# Side-chain swaps in a nanobody against a HutD-family protein

The target is a HutD-family protein from unclassified Xanthomonadaceae.

Target sequence: MSDEIQIVRFAQTTRQRWRNDGGWTREIARHGDADEWHWRLSLAEVEQDGAFSLFPGIEREIVLLSGAGMAFEFADGERAMLTPESPRLRFDGGRKLHSRLLAGATTDFNLMWSPAHYRTQMWLRPLVGASTLFAAPPQTWVLHMISGTAQLQDADNQQLHTGDTLVLRGGQCRSRQRLEATGSAIVICLEAQD

Starting nanobody, numbered sequentially along the chain: EVQLQESGGGLVQAGGSLRLSCAASGSISGIYMMGWYRQAPGKQREVVAVIFSSGSTDYVDSVKGRFTISRDNAKNTVYLQMNSLKPEDTAVYYCNVRLGRNKATHEWGKGTLVTVSS

All structures and binding outcomes here are computed predictions, not measurements.

## Arg101 to His

Following the swap of Arg101 to His, the binder is predicted to bind about as tightly as the starting design. Both side chains at this CDR3 position only graze target Asp49, so the arginine's charge appears to contribute little. Binder Val47 loses its packing against target Met81 at no evident cost. The swap is not kept.

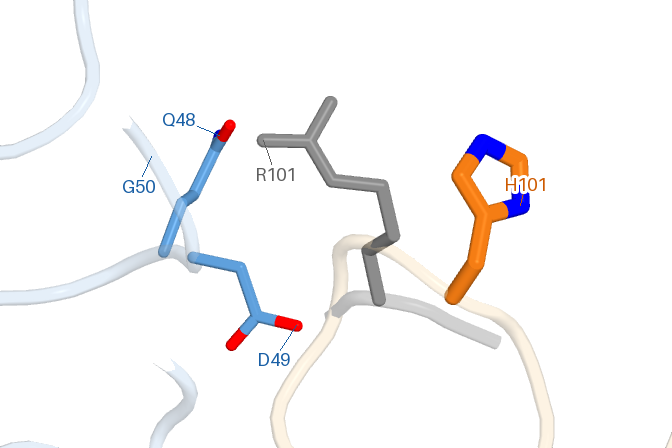
Arg101 to His near target Gln48, Asp49 and Gly50, with the old side chain in gray, the new one in orange and target residues in blue. Dashes in these pictures mark polar contacts in a single prediction; a bond that most other predictions lack is treated as absent in the text.

## Phe52 to Pro

Introducing Pro in place of Phe52 brings a decline in predicted binding. The CDR2 phenylalanine lies against target Arg100, a favorable pairing of aromatic ring and arginine, which proline hardly reaches. CDR3 gains backbone hydrogen bonds to target Glu47 and Asp49, but these apparently do not compensate, and binder His106 loses its packing on target Ala103.

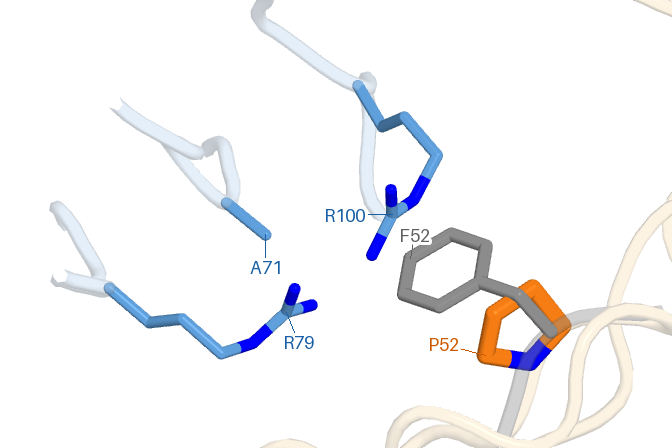
Phe52 to Pro with target Ala71, Arg79 and Arg100.

## Ile31 to Pro and Asp58 to Glu

Predicted binding places the variant with Ile31 to Pro and Asp58 to Glu below the starting design. In CDR2, Glu58 preserves the aspartate's salt bridge to target Arg79 and its packing on Met81, although binder Val47 loses contact with Met81. Position 31 in CDR1 has no steady target contact either way. The contacts do not explain the decline.

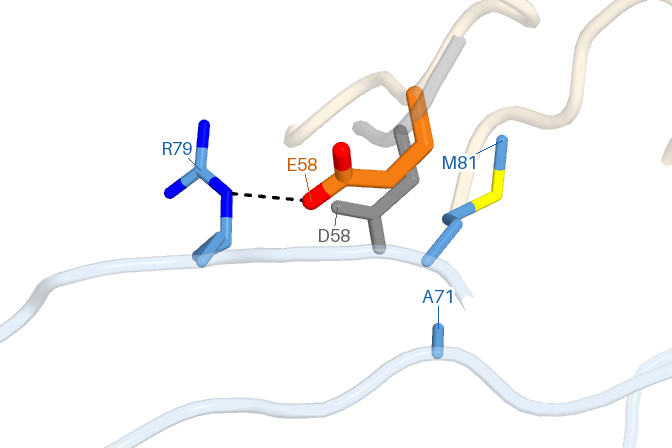
Asp58 to Glu with target Ala71, Arg79 and Met81.

## Met33 to Phe, Phe52 to Glu and Thr57 to Glu

Carrying Met33 to Phe, Phe52 to Glu and Thr57 to Glu, the binder falls far short of the starting design in predicted binding. Position 33 in CDR1 still packs on target Leu102, and Glu52 adds a salt bridge to target Arg100. However, the backbone hydrogen bond from binder position 57 to target Arg79 disappears. Whichever swap is responsible, a new charge pair does not rescue the set.

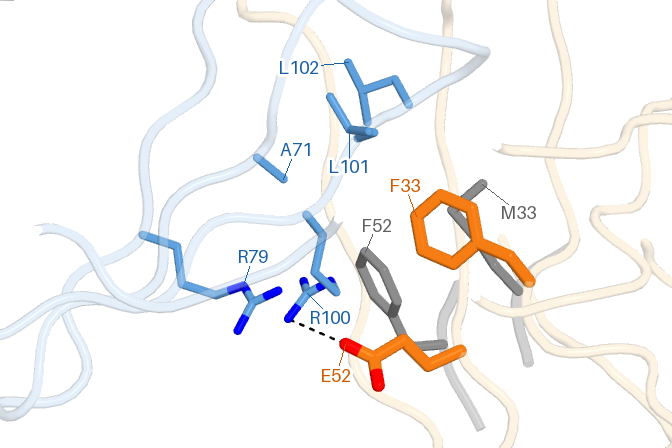
Phe52 to Glu and Met33 to Phe with target Ala71, Arg79, Arg100, Leu101 and Leu102.

## Arg101 to Ser

Should the binder carry Arg101 to Ser, its affinity is predicted to rise. Serine, like arginine and histidine, only brushes target Asp49, and binder Val47 again loses its packing on target Met81. No new contact explains the gain, though a small side chain may suit this part of CDR3. This variant becomes the best design so far.

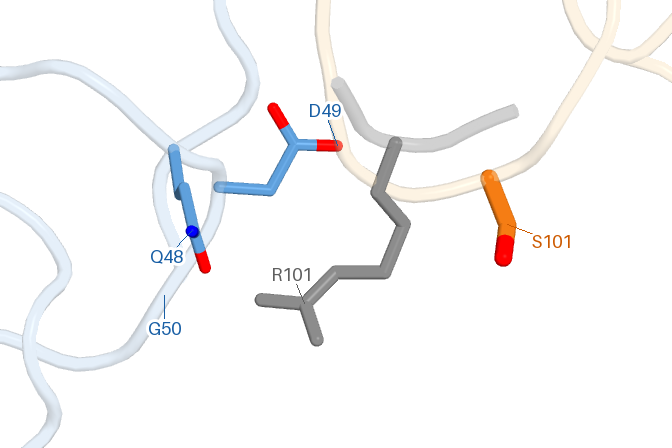
Arg101 to Ser near target Gln48, Asp49 and Gly50.

## Thr57 to Tyr, Tyr59 to Phe and Arg98 to Asp

Introduced together, Thr57 to Tyr, Tyr59 to Phe and Arg98 to Asp give a severely compromised predicted affinity. The variant cannot be placed reliably on the target. Previously, Thr57 bonded to target Arg79 and Tyr59 grazed Met81, while Arg98 in CDR3 formed a salt bridge with target Asp49 and a hydrogen bond to the Leu101 backbone. An aspartate facing Asp49 is a plausible cause, though it is not isolated here.

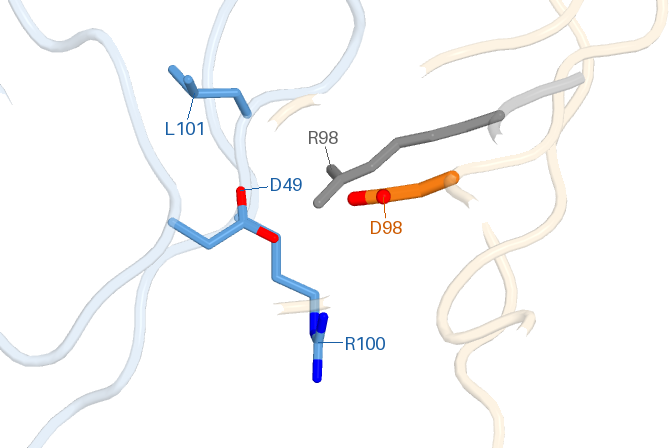
Arg98 to Asp with target Asp49, Arg100 and Leu101.

## Val50 to Ile and Asp58 to Asn

Following Val50 to Ile and Asp58 to Asn, the binder is expected to bind far less tightly than the best design so far. No dependable binding arrangement emerges. Isoleucine adds bulk where CDR2 Val50 packs on target Leu102, and asparagine removes the charge that pairs with target Arg79. Either could contribute.

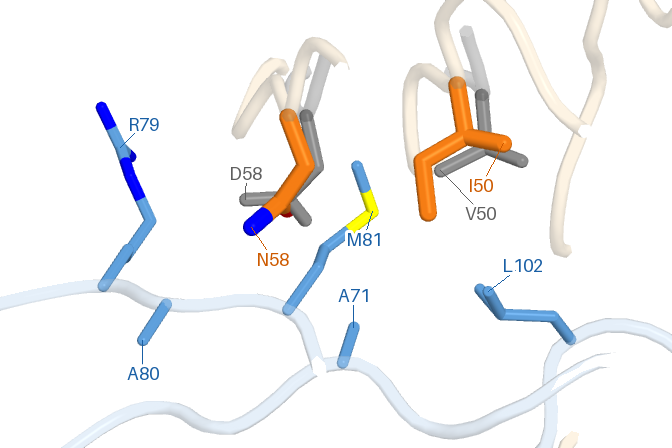
Asp58 to Asn and Val50 to Ile with target Ala71, Arg79, Ala80, Met81 and Leu102.

## Ser56 to Tyr and Ala104 to Thr

Swapping Ser56 to Tyr and Ala104 to Thr produces a steep decline in predicted binding. In CDR2, Tyr56 packs on target Arg79, which serine only skimmed, and binder Asp58 loses its salt bridge to that arginine. The ring may disturb the pairing. In CDR3, Thr104 lightly touches target Glu47, Gln48 and Leu101, where alanine had no steady contact.

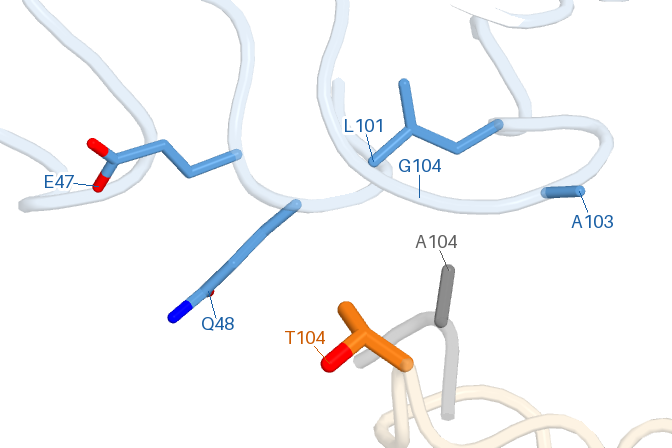
Ala104 to Thr with target Glu47, Gln48, Leu101, Ala103 and Gly104.

## Ser56 to Arg

The prediction for Ser56 to Arg places it far below the best design so far. Arginine reaches much more of the target than serine, forming a salt bridge with Glu73, bonding to the Phe72 backbone and packing on Glu73 and Arg79. It also brings positive charge close to target Arg79 and Arg100. Repulsion or crowding probably outweighs the added contacts.

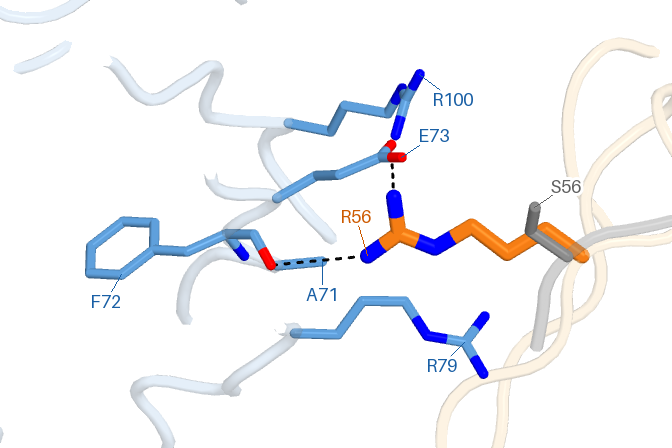
Ser56 to Arg with target Ala71, Phe72, Glu73, Arg79 and Arg100.

## Tyr59 to Phe and Ser101 to Tyr

With Tyr59 to Phe and Ser101 to Tyr, the binder underperforms the best design so far in predicted binding. CDR2 position 59 keeps its marginal contact with target Met81, while Tyr101 has no steady contact, losing even serine's light touch on target Asp49. The decline is consistent with a preference for a small residue at binder position 101.

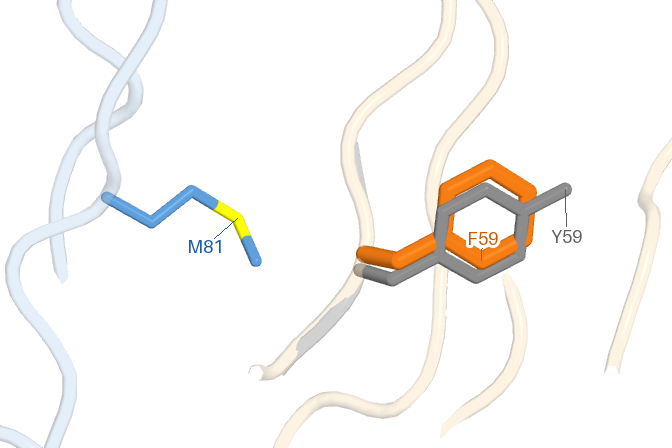
Tyr59 to Phe beside target Met81.

## Val50 to Leu, Thr57 to Asp and Ala104 to Ser

Should the binder carry Val50 to Leu, Thr57 to Asp and Ala104 to Ser, its predicted affinity falls sharply. Its position on the target becomes uncertain. The swaps alter the residue packed on target Leu102, the one whose backbone bonds to target Arg79, and one without a steady contact, respectively. Both enlargements of Val50 accompany large losses, suggesting limited room, but neither is tested alone.

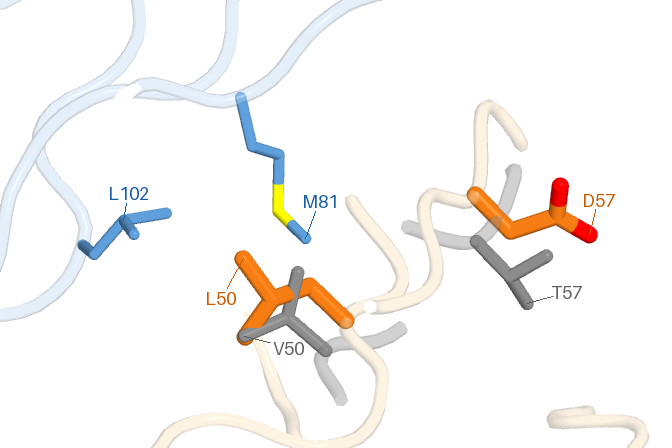
Val50 to Leu and Thr57 to Asp with target Met81 and Leu102.

## Ser56 to Ala, Arg98 to Gln and Ala104 to Leu

Introduced into the binder, Ser56 to Ala, Arg98 to Gln and Ala104 to Leu leave predicted affinity greatly reduced. The modelled complex is too uncertain to read contacts from. Ser56 and Ala104 had little or no target contact, whereas neutral glutamine cannot replace Arg98's salt bridge to target Asp49. That loss is a likely contributor.

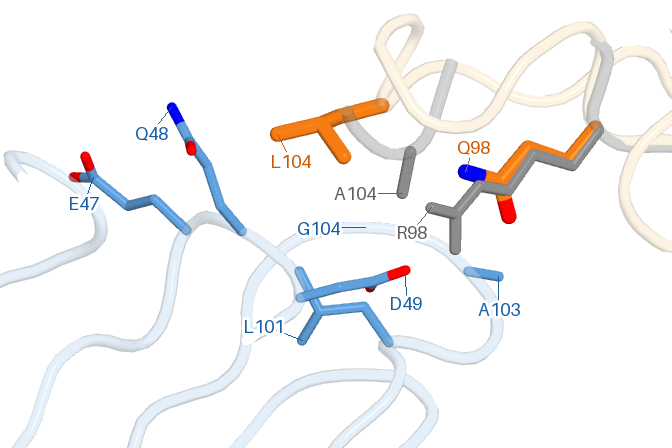
Ala104 to Leu and Arg98 to Gln, laid onto the earlier design's pose, with target Glu47, Gln48, Asp49, Leu101, Ala103 and Gly104.

## Asp58 to Tyr and His106 to Tyr

Following Asp58 to Tyr and His106 to Tyr, the binder is predicted to bind more tightly. Tyr58 trades the salt bridge for broad packing on target Ala71, Phe72, Arg79, Ala80 and Met81, plus a hydrogen bond to Arg100. In CDR3, Tyr106 keeps histidine's packing on target Ala103, extends it to Gly104 and bonds to the Gly104 backbone.

Elsewhere, binder Ser56 gains a hydrogen bond to target Arg79, and binder Glu46 no longer sits close to the like-charged target Glu85. Framework Tyr37 loses its hold on target Leu102 and Ala103. Either tyrosine could account for the improvement, and both enter the best design so far.

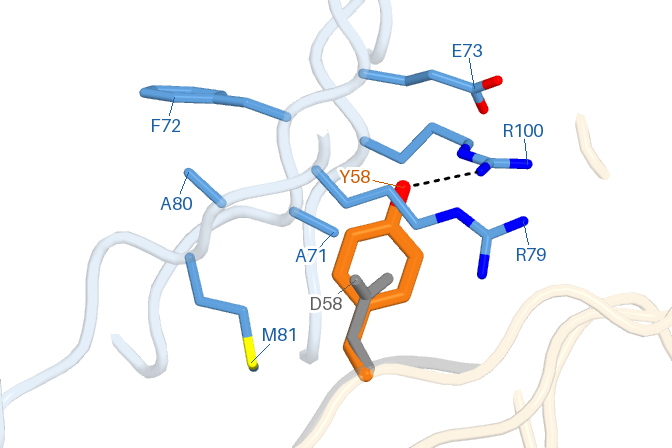
Asp58 to Tyr with target Ala71, Phe72, Glu73, Arg79, Ala80, Met81 and Arg100.

## Tyr32 to Asp, Tyr58 to Asp and Arg98 to Lys

Introducing Tyr32 to Asp, Tyr58 to Asp and Arg98 to Lys yields an improvement in predicted binding. In CDR1, Asp32 replaces packing on target Arg100 with a salt bridge, though it lies near the like-charged target Asp49. Asp58 gives up the ring's broad packing and restores the salt bridge to target Arg79. Lys98 keeps arginine's links to target Asp49 and Leu101.

Binder Tyr37 regains its contacts with target Leu102 and Ala103, while binder residues 56 and 57 lose their hydrogen bonds to target Arg79. Complementary charges may underlie the gain, but no swap is isolated. All three are carried into the best design so far.

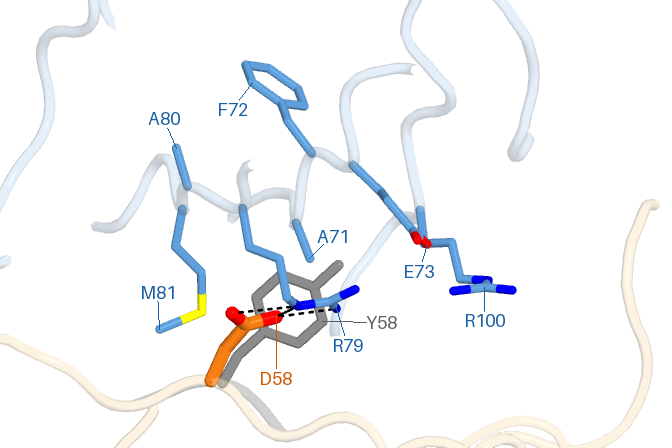
Tyr58 to Asp with target Ala71, Phe72, Glu73, Arg79, Ala80, Met81 and Arg100.

## Lys98 to Asp

Predicted binding puts Lys98 to Asp far below the best design so far, with no reliable placement on the target. Aspartate can replace neither lysine's salt bridge to target Asp49 nor its side-chain hydrogen bond donation, and would probably repel Asp49. This single swap supports the need for a positive charge here.

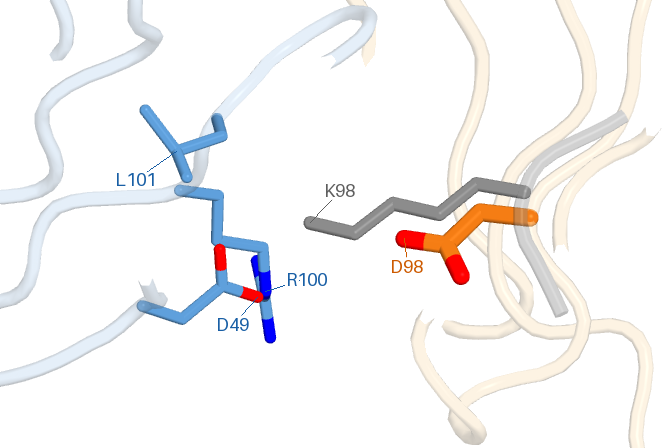
Lys98 to Asp, laid onto the earlier design's pose, with target Asp49, Arg100 and Leu101.

## Asp32 to Ala and Lys98 to His

Carrying Asp32 to Ala and Lys98 to His, the binder trails the best design so far by a wide margin in predicted binding. Ala32 scarcely reaches target Arg100. His98 still bonds to the target Leu101 backbone but offers Asp49 only a hydrogen bond. Binder Met33 also shifts from target Leu102 to Arg100. Losing both salt bridges probably matters more than relieving repulsion near Asp49.

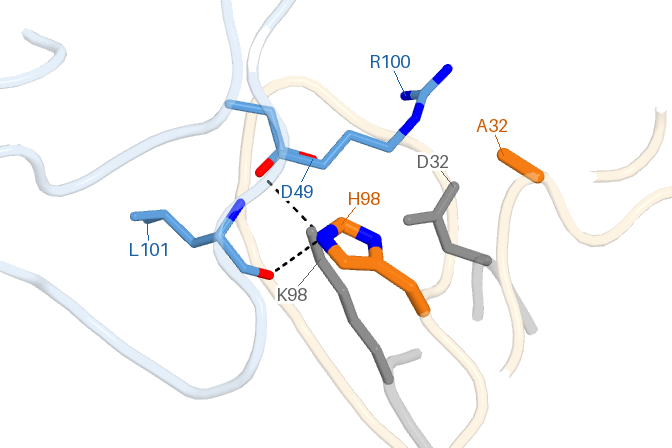
Lys98 to His and Asp32 to Ala with target Asp49, Arg100 and Leu101.

## Phe52 to Ile and Asp58 to Tyr

Should the binder carry Phe52 to Ile and Asp58 to Tyr, its predicted affinity holds roughly steady. Isoleucine maintains packing on target Arg100, so a ring may not be essential. Tyr58 exchanges the salt bridge for packing on target Ala71, Arg79 and Met81, and binder Thr57 recovers its backbone bond to Arg79. The swaps could be individually neutral or offset each other, and neither is kept.

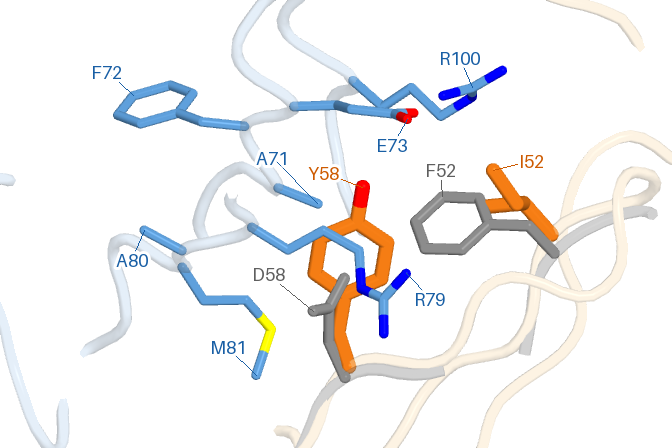
Asp58 to Tyr and Phe52 to Ile with target Ala71, Phe72, Glu73, Arg79, Ala80, Met81 and Arg100.

## Tyr59 to Phe

Introduced alone, Tyr59 to Phe leaves predicted affinity essentially conserved and is not kept. Both rings just graze target Met81, and the hydroxyl appears dispensable. This suggests that the other swaps caused the declines in earlier variants containing Phe59.

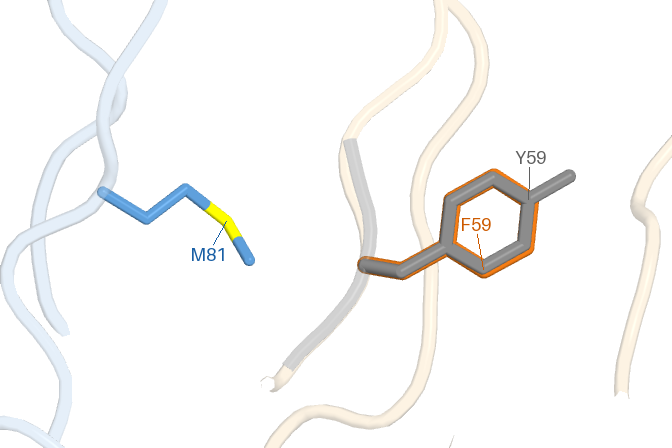
Tyr59 to Phe beside target Met81.

## The final design and what the target favors

The best design overall carries Tyr32 to Asp, Arg98 to Lys, Arg101 to Ser and His106 to Tyr, with position 58 back at aspartate. It is predicted to bind far better than the starting nanobody, through a confidently modelled interface.

Final sequence: EVQLQESGGGLVQAGGSLRLSCAASGSISGIDMMGWYRQAPGKQREVVAVIFSSGSTDYVDSVKGRFTISRDNAKNTVYLQMNSLKPEDTAVYYCNVKLGSNKATYEWGKGTLVTVSS

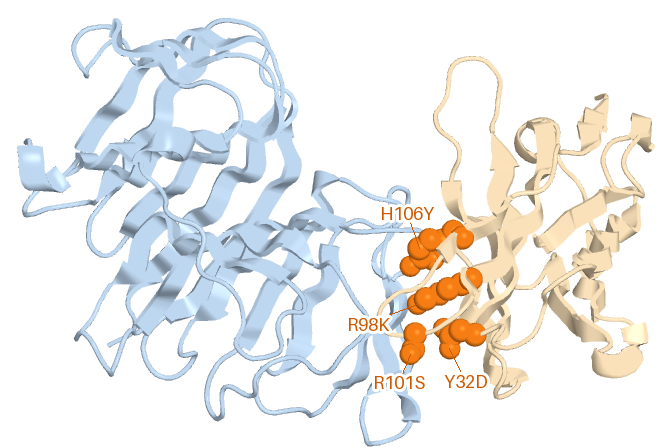
The final complex, with the target in pale blue, the binder in pale orange and side chains that differ from the start as orange spheres.

The predictions favor complementary charges beside a nonpolar patch. The clearest preference is for Lys or Arg at binder position 98, facing target Asp49 and the Leu101 backbone. On the target's strands, Arg100 pairs with binder Asp32 and a sizeable nonpolar residue at 52, while Arg79 and Met81 accept either Asp or Tyr at binder position 58.

On the target's loops, Leu102 is covered by binder Met33, Val47 and Val50, and its backbone bonds to binder Tyr37. Binder Tyr106 lies against target Ala103 and Gly104, with Trp108 also on Ala103. Binder framework residues 60 to 62 hold target Glu85, although no variant tests them. Serine is the favored residue tried at binder position 101, despite minimal contact.

In the binder, the predictions argue against an acid at 98, arginine at 56 and proline at 52. Less certainly, because the swaps came in combination, they also disfavor neutral residues at 98, tyrosine at 56 or 101, enlarging Val50, and replacing Thr57 or Ala104.